Scientist: Two sequences to begin with, each numbered from its own first residue. The target is an anti-sigma factor from an unclassified Bosea, possibly one domain of it: MTGSARDTLLARDLLSAHLRSLQQESPIQVASSDAHTVKPWFAGKVDFSPEVRDLAAQGYPLLGGRLDTIAGRRVGVLVYKRRLHLINVFAWASDAPDTAPALTKRNGYNLLSWTRGGVVYTAVSDLDGDELKQLSQML
The binder is a nanobody, and this is the starting design: QVQLVESGGGLVQSGDSLRLSCTASGRISGFNLMGWYRQAPGKRRELVADIFGPDLPHYADSVKGRFTISRDNTKDTVYLQMNSLKPEDTAVYYCNAYRWSRGASYWGKGTQVTVSS

The predicted pose of the binder on its target:
Amino acid sequence: MTGSARDTLLARDLLSAHLRSLQQESPIQVASSDAHTVKPWFAGKVDFSPEVRDLAAQGYPLLGGRLDTIAGRRVGVLVYKRRLHLINVFAWASDAPDTAPALTKRNGYNLLSWTRGGVVYTAVSDLDGDELKQLSQML
Amino acid sequence: QVQLVESGGGLVQSGDSLRLSCTASGRISGFNLMGWYRQAPGKRRELVADIFGPDLPHYADSVKGRFTISRDNTKDTVYLQMNSLKPEDTAVYYCNAYRWSRGASYWGKGTQVTVSS
């Protein structure tokens, strides 16, 4: 098994899920109506506790959360926007050690991945990569 | 095809209120975002406020606490209540509607708001 082939398939799944969310009537299943709505909604639905922050004051309002499937596994998704760009932050539990954000590009989209506290996060958006990195630093 | 029609602009004094409205019509509905942008002479068009879905608003810092955005039950009309107007609010105000599945903004022709001191 090559890590490059696995990484390519994962990136393709993440981008596909992002693009599907653009076609839905809504990209969220729970709305961010106050500071305590989204995080507790994930309890009992995923096997980890995602870091959830509303960053509207920094120009990255949290719209809400949803569940999705990536590579056959249930994941949590934190949904942000920046100006008109939708940002999906996919999250799942992992045994991997903490990592700094790593950016890859695919078909005009940026995929930014990092691991923190036993959770892998991947932000997917057509937002500029530097602005996507700013989001990851504030979560 | 989508048409956006703004109304409610005008000339007012500092401290006054105005209410803008914008109605979208055409073959496309179900916009993810509707909102208001403004452009003053010599400046770039800037976001004033937008509303995600029926009731999740966001505001520029310069208008927070003074302006209120809302959307009607049909989701085809968006309103901007502008209280405590200042000369700095003078601009052409543009309605915007956006749907992520189409990747495009739809814009109105704009309505002038002028606030005298």
Where does the binder sit on the target?

Colleague: On a mostly greasy patch with one important charge. The target's Leu22 and Gln23 lie in a helix, Pro27 and Ile28 in a loop, and Leu63, Lys81 and Leu86 in strands, with Pro61 and Leu84 in loops nearby. From the binder's CDR1, Asn32 hydrogen-bonds to the backbone of the target's Glu25, and Leu33 rests on Lys81. From CDR2, Asp50 forms a salt bridge with Lys81, Phe52 sits among Pro27, Ile28 and Leu63, Leu56 touches Leu63, and His58 touches Pro61. From CDR3, Tyr98 meets Leu84. Trp100 covers Leu22, Pro27, Leu63 and Leu86 and hydrogen-bonds to the backbone of Leu84. Ser101 pairs backbone to backbone with Leu22 and lies against Gln23.

Scientist: How far can I trust any of this?

Colleague: Structures and binding effects alike are computed, not measured, and they may be wrong.

Scientist: Then CDR2 first. Is tyrosine in place of Phe52 harmful or helpful?

Colleague: Harmful, apparently, and the predicted drop is large. Phe52 lies against the target's Pro27, Ile28 and Leu63, whereas the model can't place Tyr52 reliably. Tyrosine keeps the ring but adds a polar hydroxyl, which probably suits such greasy neighbours poorly. The starting design stays the current lead.

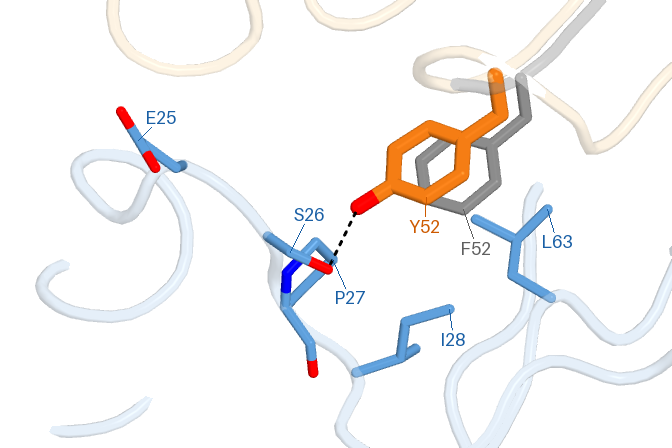
Tyrosine in place of Phe52, with the old side chain gray, the new one orange, and the target's Glu25, Ser26, Pro27, Ile28 and Leu63 blue. Here and below, any dashes link polar atoms that lie close in one sampled model; the discussion ignores those that don't recur across predictions.

Scientist: Now CDR3. Does isoleucine in place of Trp100 strengthen or weaken the complex with the target?

Colleague: Weakens it, by a wide margin in the prediction. Trp100 spans the target's Leu22, Pro27, Leu63 and Leu86, and its side chain hydrogen-bonds to the backbone of Leu84. Isoleucine is greasy too, but it is smaller and can't make that hydrogen bond, which may be why no dependable placement emerges. The lead is unchanged.

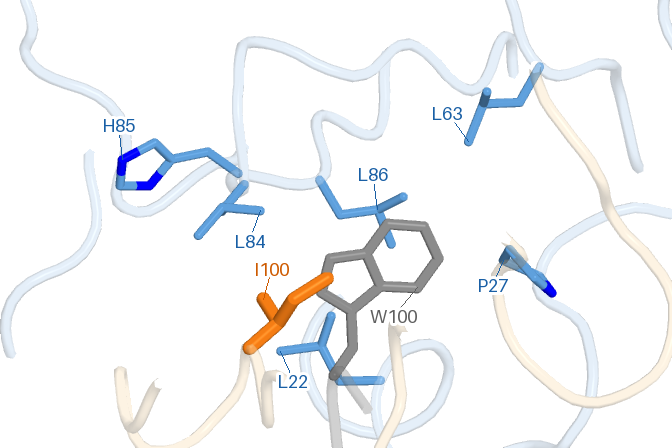
Isoleucine in place of Trp100, with the target's Leu22, Pro27, Leu63, Leu84, His85 and Leu86.

Scientist: Quick sanity check on phenylalanine in place of His58, at the far end of CDR2: gain, loss, or wash?

Colleague: Gain, as predicted. His58 touches only the target's Pro61, while Phe58 reaches both Pro61 and Ala56. A greasier ring probably suits those two nonpolar residues better. This design becomes the current lead.

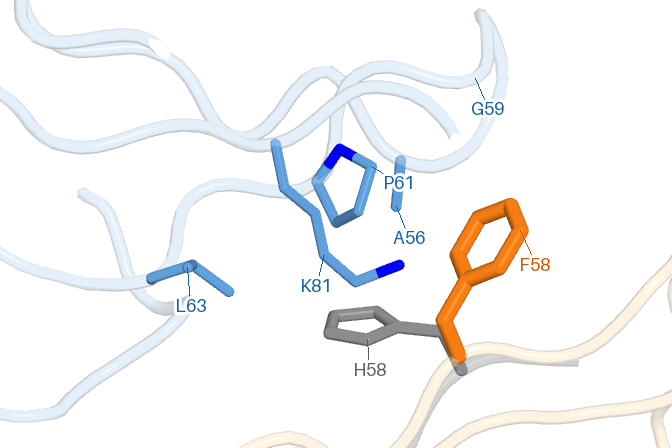
Phenylalanine in place of His58, with the target's Ala56, Gly59, Pro61, Leu63 and Lys81.

Scientist: With Phe58 in place, is isoleucine in place of Trp100 harmful or helpful this time?

Colleague: Harmful, apparently, and again the expected loss is large. In this lead Trp100 contacts the target's Leu22, Pro27 and Leu86 and keeps its hydrogen bond to the backbone of Leu84. Ile100 has no trustworthy placement here either. The same inference holds: isoleucine lacks both the size and the hydrogen-bonding group. The Phe58 design remains the lead.

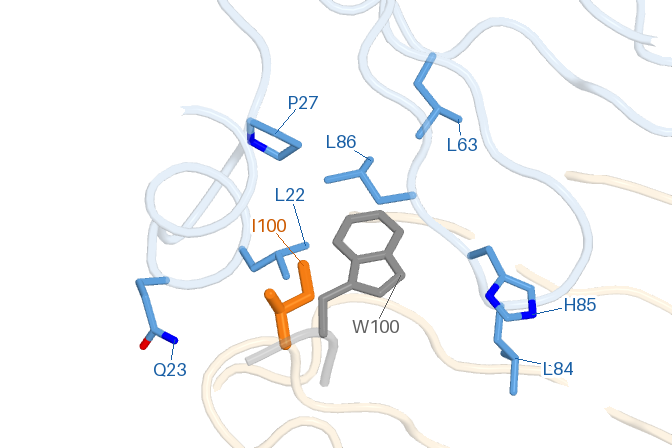
Isoleucine in place of Trp100, laid onto the earlier design's pose, with the target's Leu22, Gln23, Pro27, Leu63, Leu84, His85 and Leu86.

Scientist: The next design carries three mutations, one per loop: isoleucine in place of Leu33, valine in place of Leu56, and histidine in place of Tyr98. Do they strengthen or weaken the complex with the target?

Colleague: Together they strengthen it, according to the prediction. The contacts hardly move. Ile33 keeps the target's Lys81 and Leu84, and His98 keeps Leu84. Val56 keeps Leu63 but gives up Ser32, and the unchanged Phe58 picks up Gly59. That doesn't show which mutation helps, so the credit stays shared. All three carry forward in the new lead.

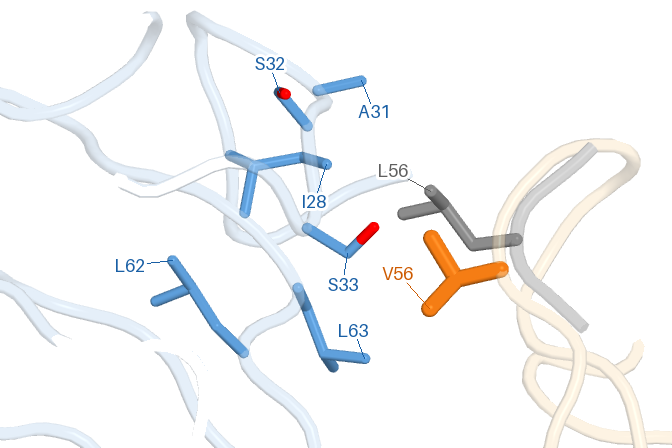
Valine in place of Leu56, with the target's Ile28, Ala31, Ser32, Ser33, Leu62 and Leu63.

Scientist: Quick sanity check on valine in place of Gly53, in the middle of CDR2: gain, loss, or wash?

Colleague: Loss, and a large one by prediction. Gly53 has no steady contact with the target, and Val53 merely grazes Ala31. Nearby, Val56 gains Ala31 and Trp100 gains Leu63, while Phe58 loses Gly59. Those shifts don't account for so big a drop. One possibility is that the loop needs glycine's flexibility, which valine lacks. The lead stays put.

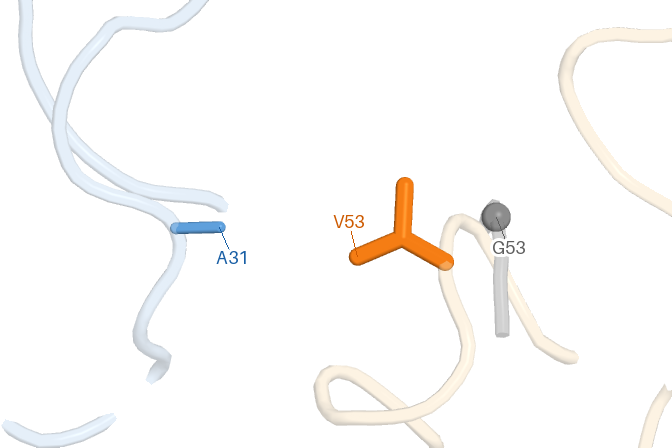
Valine in place of Gly53, with the target's Ala31.

Scientist: Back to CDR3. Is leucine in place of Ser101 harmful or helpful?

Colleague: Harmful, apparently, with a large predicted loss. Ser101 pairs backbone to backbone with the target's Leu22 and rests on Gln23. Leu101 keeps Gln23 but loses the pairing. Leucine's bulk may push the two backbones out of register. No change of lead.

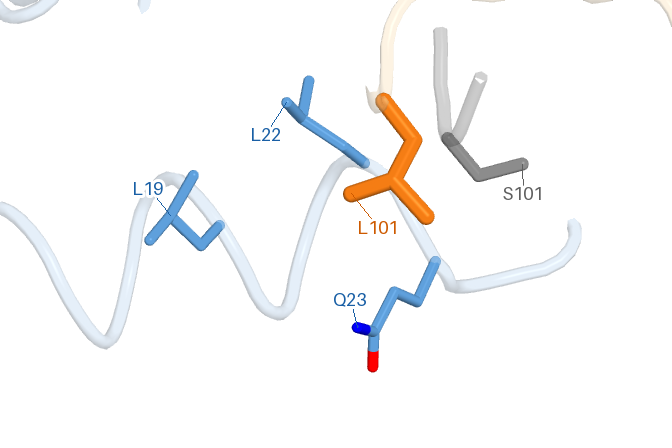
Leucine in place of Ser101, with the target's Leu19, Leu22 and Gln23.

Scientist: Does glycine in place of Asp55, in CDR2, strengthen or weaken the complex with the target?

Colleague: Does neither; the two designs are predicted to be about equal. Asp55 has only a light touch on the target's Ala31. Gly55 gives that up, while neighbouring Pro54 gains Ile28. So little rests on this side chain that losing it probably costs little. Without an improvement, the lead keeps Asp55.

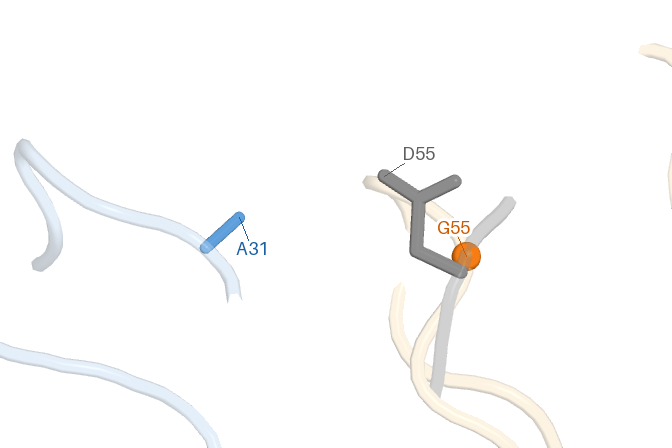
Glycine in place of Asp55, with the target's Ala31.

Scientist: Quick sanity check on serine in place of Asp50, the residue facing the target's lysine: gain, loss, or wash?

Colleague: Loss, and the model expects a large one. Asp50 forms the salt bridge with the target's Lys81. Serine is polar but uncharged, so it can't replace that bridge, and Ser50 gets no reliable placement. The lead retains Asp50.

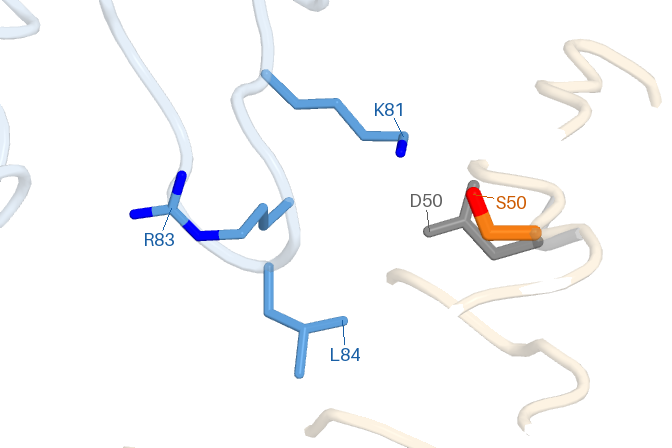
Serine in place of Asp50, laid onto the earlier design's pose, with the target's Lys81, Arg83 and Leu84.

Scientist: Now three CDR2 mutations in one design: leucine in place of Phe52, isoleucine in place of Asp55, and lysine in place of Val56. Harmful or helpful?

Colleague: Harmful, apparently, and heavily so in the prediction. The lead has Phe52 on the target's Pro27, Ile28 and Leu63, Asp55 lightly on Ala31, and Val56 on Leu63. None of the three replacements can be placed with confidence. Lysine brings a charge to a greasy spot, which may hurt, but this design can't divide the blame. The lead stands.

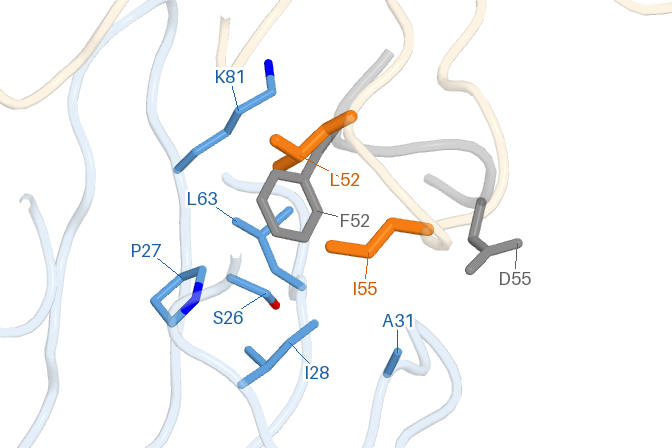
Leucine in place of Phe52 and isoleucine in place of Asp55, with the target's Ser26, Pro27, Ile28, Ala31, Leu63 and Lys81.

Scientist: Another triple: glutamate in place of Asp50, tyrosine in place of Asp55, and lysine in place of Ser101. Do they strengthen or weaken the complex with the target?

Colleague: They weaken it, and the predicted effect is large. At stake are Asp50's salt bridge with the target's Lys81, Asp55's faint touch on Ala31, and Ser101's backbone pairing with Leu22 and contact with Gln23. No replacement settles into a believable position. Glutamate keeps the negative charge on a longer side chain, but whether it is at fault can't be told from this design. The lead is as before.

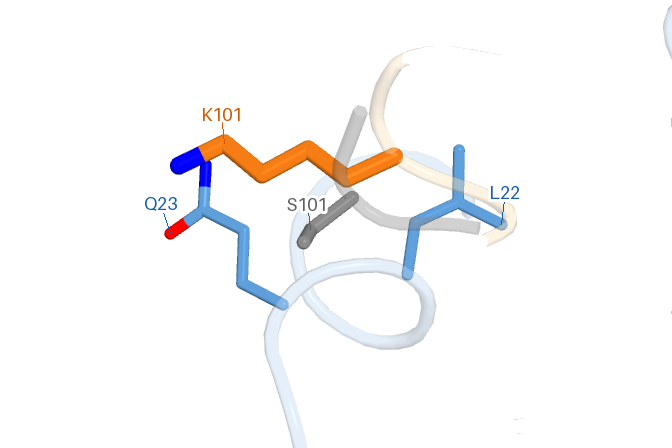
Lysine in place of Ser101, with the target's Leu22 and Gln23.

Scientist: Quick sanity check on leucine in place of Phe52, this time alone: gain, loss, or wash?

Colleague: Loss, again large by prediction. Phe52 touches the target's Pro27, Ile28 and Leu63, and Leu52 has no dependable placement. Leucine is greasy but has no aromatic ring. Since tyrosine fails here as well, the spot seems to favor a ring without a polar group. Phe52 stays in the lead.

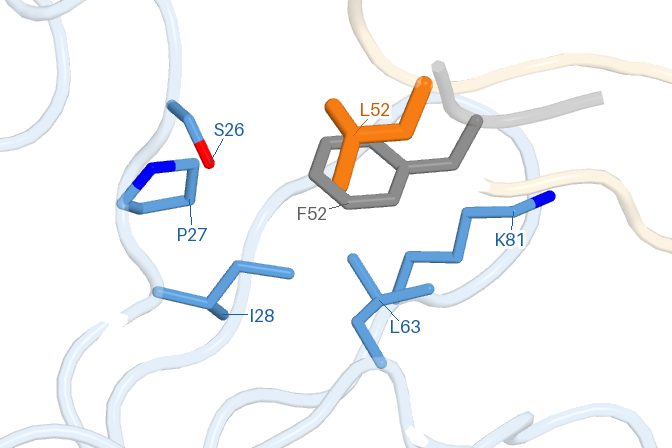
Leucine in place of Phe52, with the target's Ser26, Pro27, Ile28, Leu63 and Lys81.

Scientist: Is threonine in place of Ser101 harmful or helpful?

Colleague: Harmful, apparently, though the predicted loss is plain rather than large. Ser101's backbone pairing with the target's Leu22 gives way to a hydrogen bond from Thr101's side chain to Leu22's backbone. The contact with Gln23 goes, and Phe58 loses Gly59. Threonine keeps the hydroxyl but is bulkier, so size may matter even at this scale. Ser101 remains in the lead.

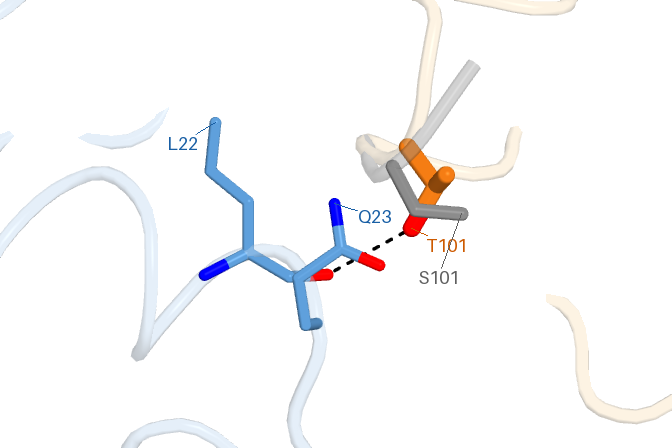
Threonine in place of Ser101, with the target's Leu22 and Gln23.

Scientist: Does glycine in place of Ser105, late in CDR3, strengthen or weaken the complex with the target?

Colleague: Weakens it, by a plain margin in the prediction. Ser105 only brushes the target's Leu84, and Gly105 has no steady contact. The larger changes are nearby. Trp100 loses Pro27 and its hydrogen bond to Leu84, gaining Lys81 and His85, while Ser101's backbone pairing moves from Leu22 to Leu84. Glycine's extra flexibility may let the loop shift. The lead holds.

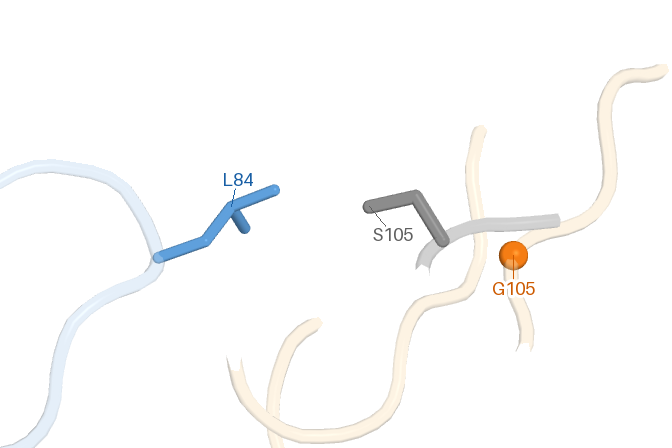
Glycine in place of Ser105, with the target's Leu84.

Scientist: Quick sanity check on isoleucine in place of Arg99, beside Trp100: gain, loss, or wash?

Colleague: Gain, according to the prediction. Yet neither Arg99 nor Ile99 has a steady contact with the target, so the contacts don't explain it. The design with Ile99 becomes the current lead.

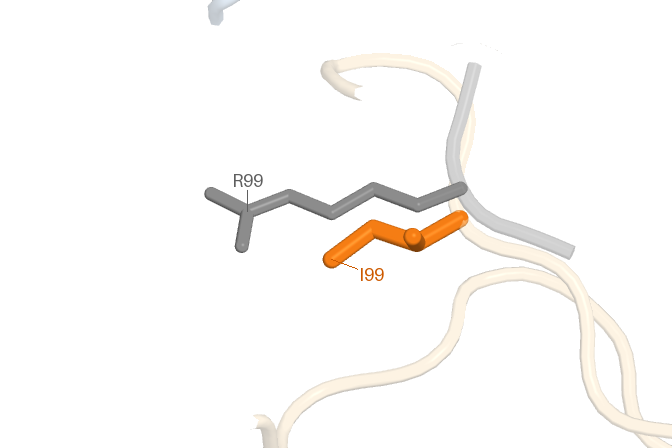
Isoleucine in place of Arg99, with no target residue close enough to be drawn.

Scientist: On that lead, three mutations together: glycine in place of Pro54, glycine in place of Asp55, and alanine in place of Ser101. Harmful or helpful?

Colleague: Harmful, apparently, with a large predicted loss. Pro54 has no steady contact, and Asp55 only skims the target's Ala31. Ser101 does more: its backbone hydrogen-bonds to both Leu22 and Gln23, and it also rests on Gln23. None of the new residues is placed reliably. Two neighbouring glycines may loosen CDR2, but the alanine can't be cleared or blamed. The Ile99 design still leads.

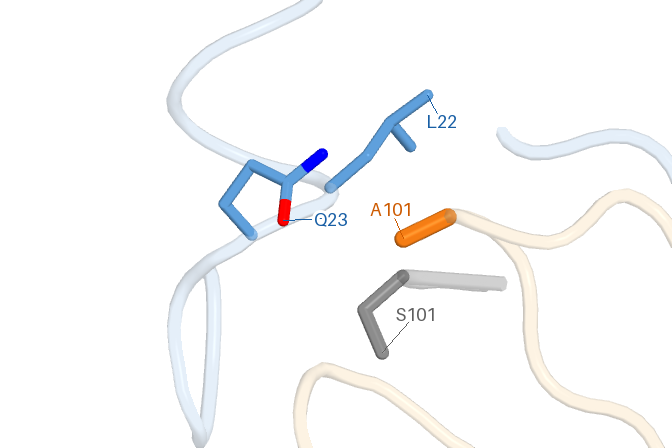
Alanine in place of Ser101, with the target's Leu22 and Gln23.

Scientist: Does glutamate in place of Ser101 strengthen or weaken the complex with the target?

Colleague: Weakens it, and the predicted drop is large. Ser101's backbone bonds to the target's Leu22 and Gln23 are what is at risk, and Glu101 can't be positioned with confidence. Glutamate is larger and charged, and either trait could be the problem. Serine stays in the lead.

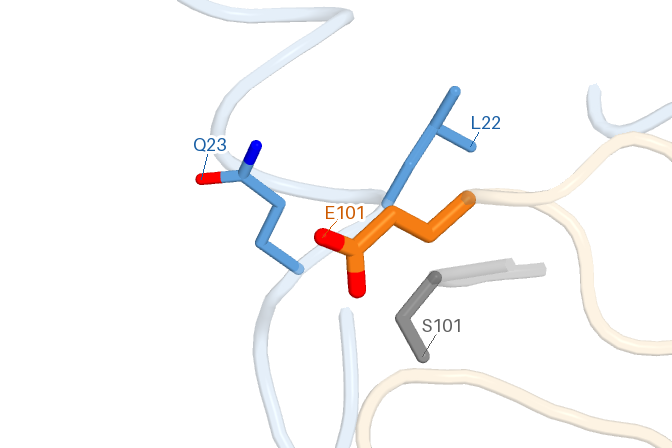
Glutamate in place of Ser101, with the target's Leu22 and Gln23.

Scientist: Quick sanity check on valine in place of Gly53, now beside Ile99: gain, loss, or wash?

Colleague: Loss, once more a large one by prediction. Val53 lightly meets the target's Glu25, Ser26 and Ile28. Pro54 gains Ile28, Trp100 gains Leu63, and Ser101 gains a side-chain contact with Leu22. More contacts, yet a far poorer expected result, so the contacts don't explain it. Lost loop flexibility remains a guess that fits both attempts. The lead doesn't change.

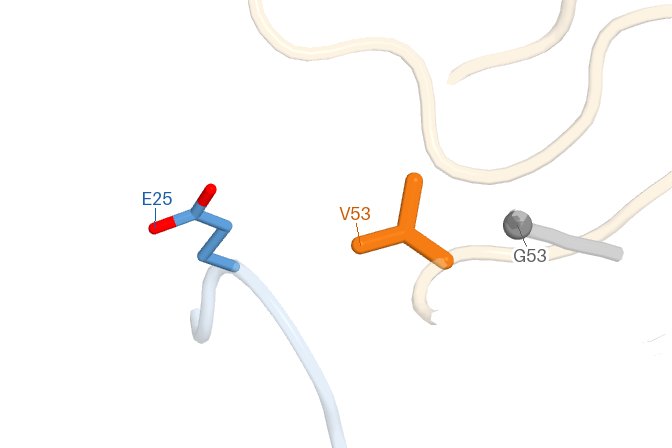
Valine in place of Gly53, with the target's Glu25.

Scientist: So which design finishes best?

Colleague: The one that gained Ile99. It differs from the start by Ile33, Val56, Phe58, His98 and Ile99, and it is predicted to be far better than the start: QVQLVESGGGLVQSGDSLRLSCTASGRISGFNIMGWYRQAPGKRRELVADIFGPDVPFYADSVKGRFTISRDNTKDTVYLQMNSLKPEDTAVYYCNAHIWSRGASYWGKGTQVTVSS

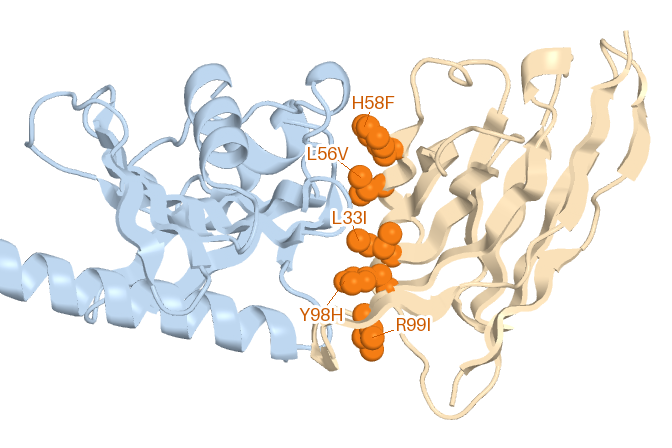
The whole final complex, with the target pale blue, the binder pale orange, and the side chains that differ from the start as orange spheres.

Scientist: What does this target want from a binder, then?

Colleague: The predictions favor two aromatic anchors, one charge and one small residue. Phe52 answers the target's Pro27, Ile28 and Leu63, where both a ring with a hydroxyl and a ringless greasy chain do badly. Trp100 covers Leu22, Pro27 and Leu86 and bonds to Leu84's backbone, which isoleucine fails to match twice. Asp50 pairs with Lys81, and uncharged serine is no substitute; glutamate is tested only in company, so it stays open.

Scientist: And the small residue?

Colleague: Ser101, whose backbone meets Leu22 and Gln23. Leucine, glutamate and, less severely, threonine all lose ground there. Lysine and alanine appear only in mixed designs, so neither is judged alone.

Scientist: What about the supporting positions?

Colleague: At 58, a greasy ring is favored over histidine, against Ala56, Gly59 and Pro61. Ile33, Val56 and His98 are favored as a set, with no individual credit. Ile99 helps for reasons the contacts don't show. Position 55 tolerates glycine by itself. The predictions also favor keeping Ser105 over glycine, and leaving Gly53 alone: valine there adds contacts and still does far worse, so counting contacts is no safe guide.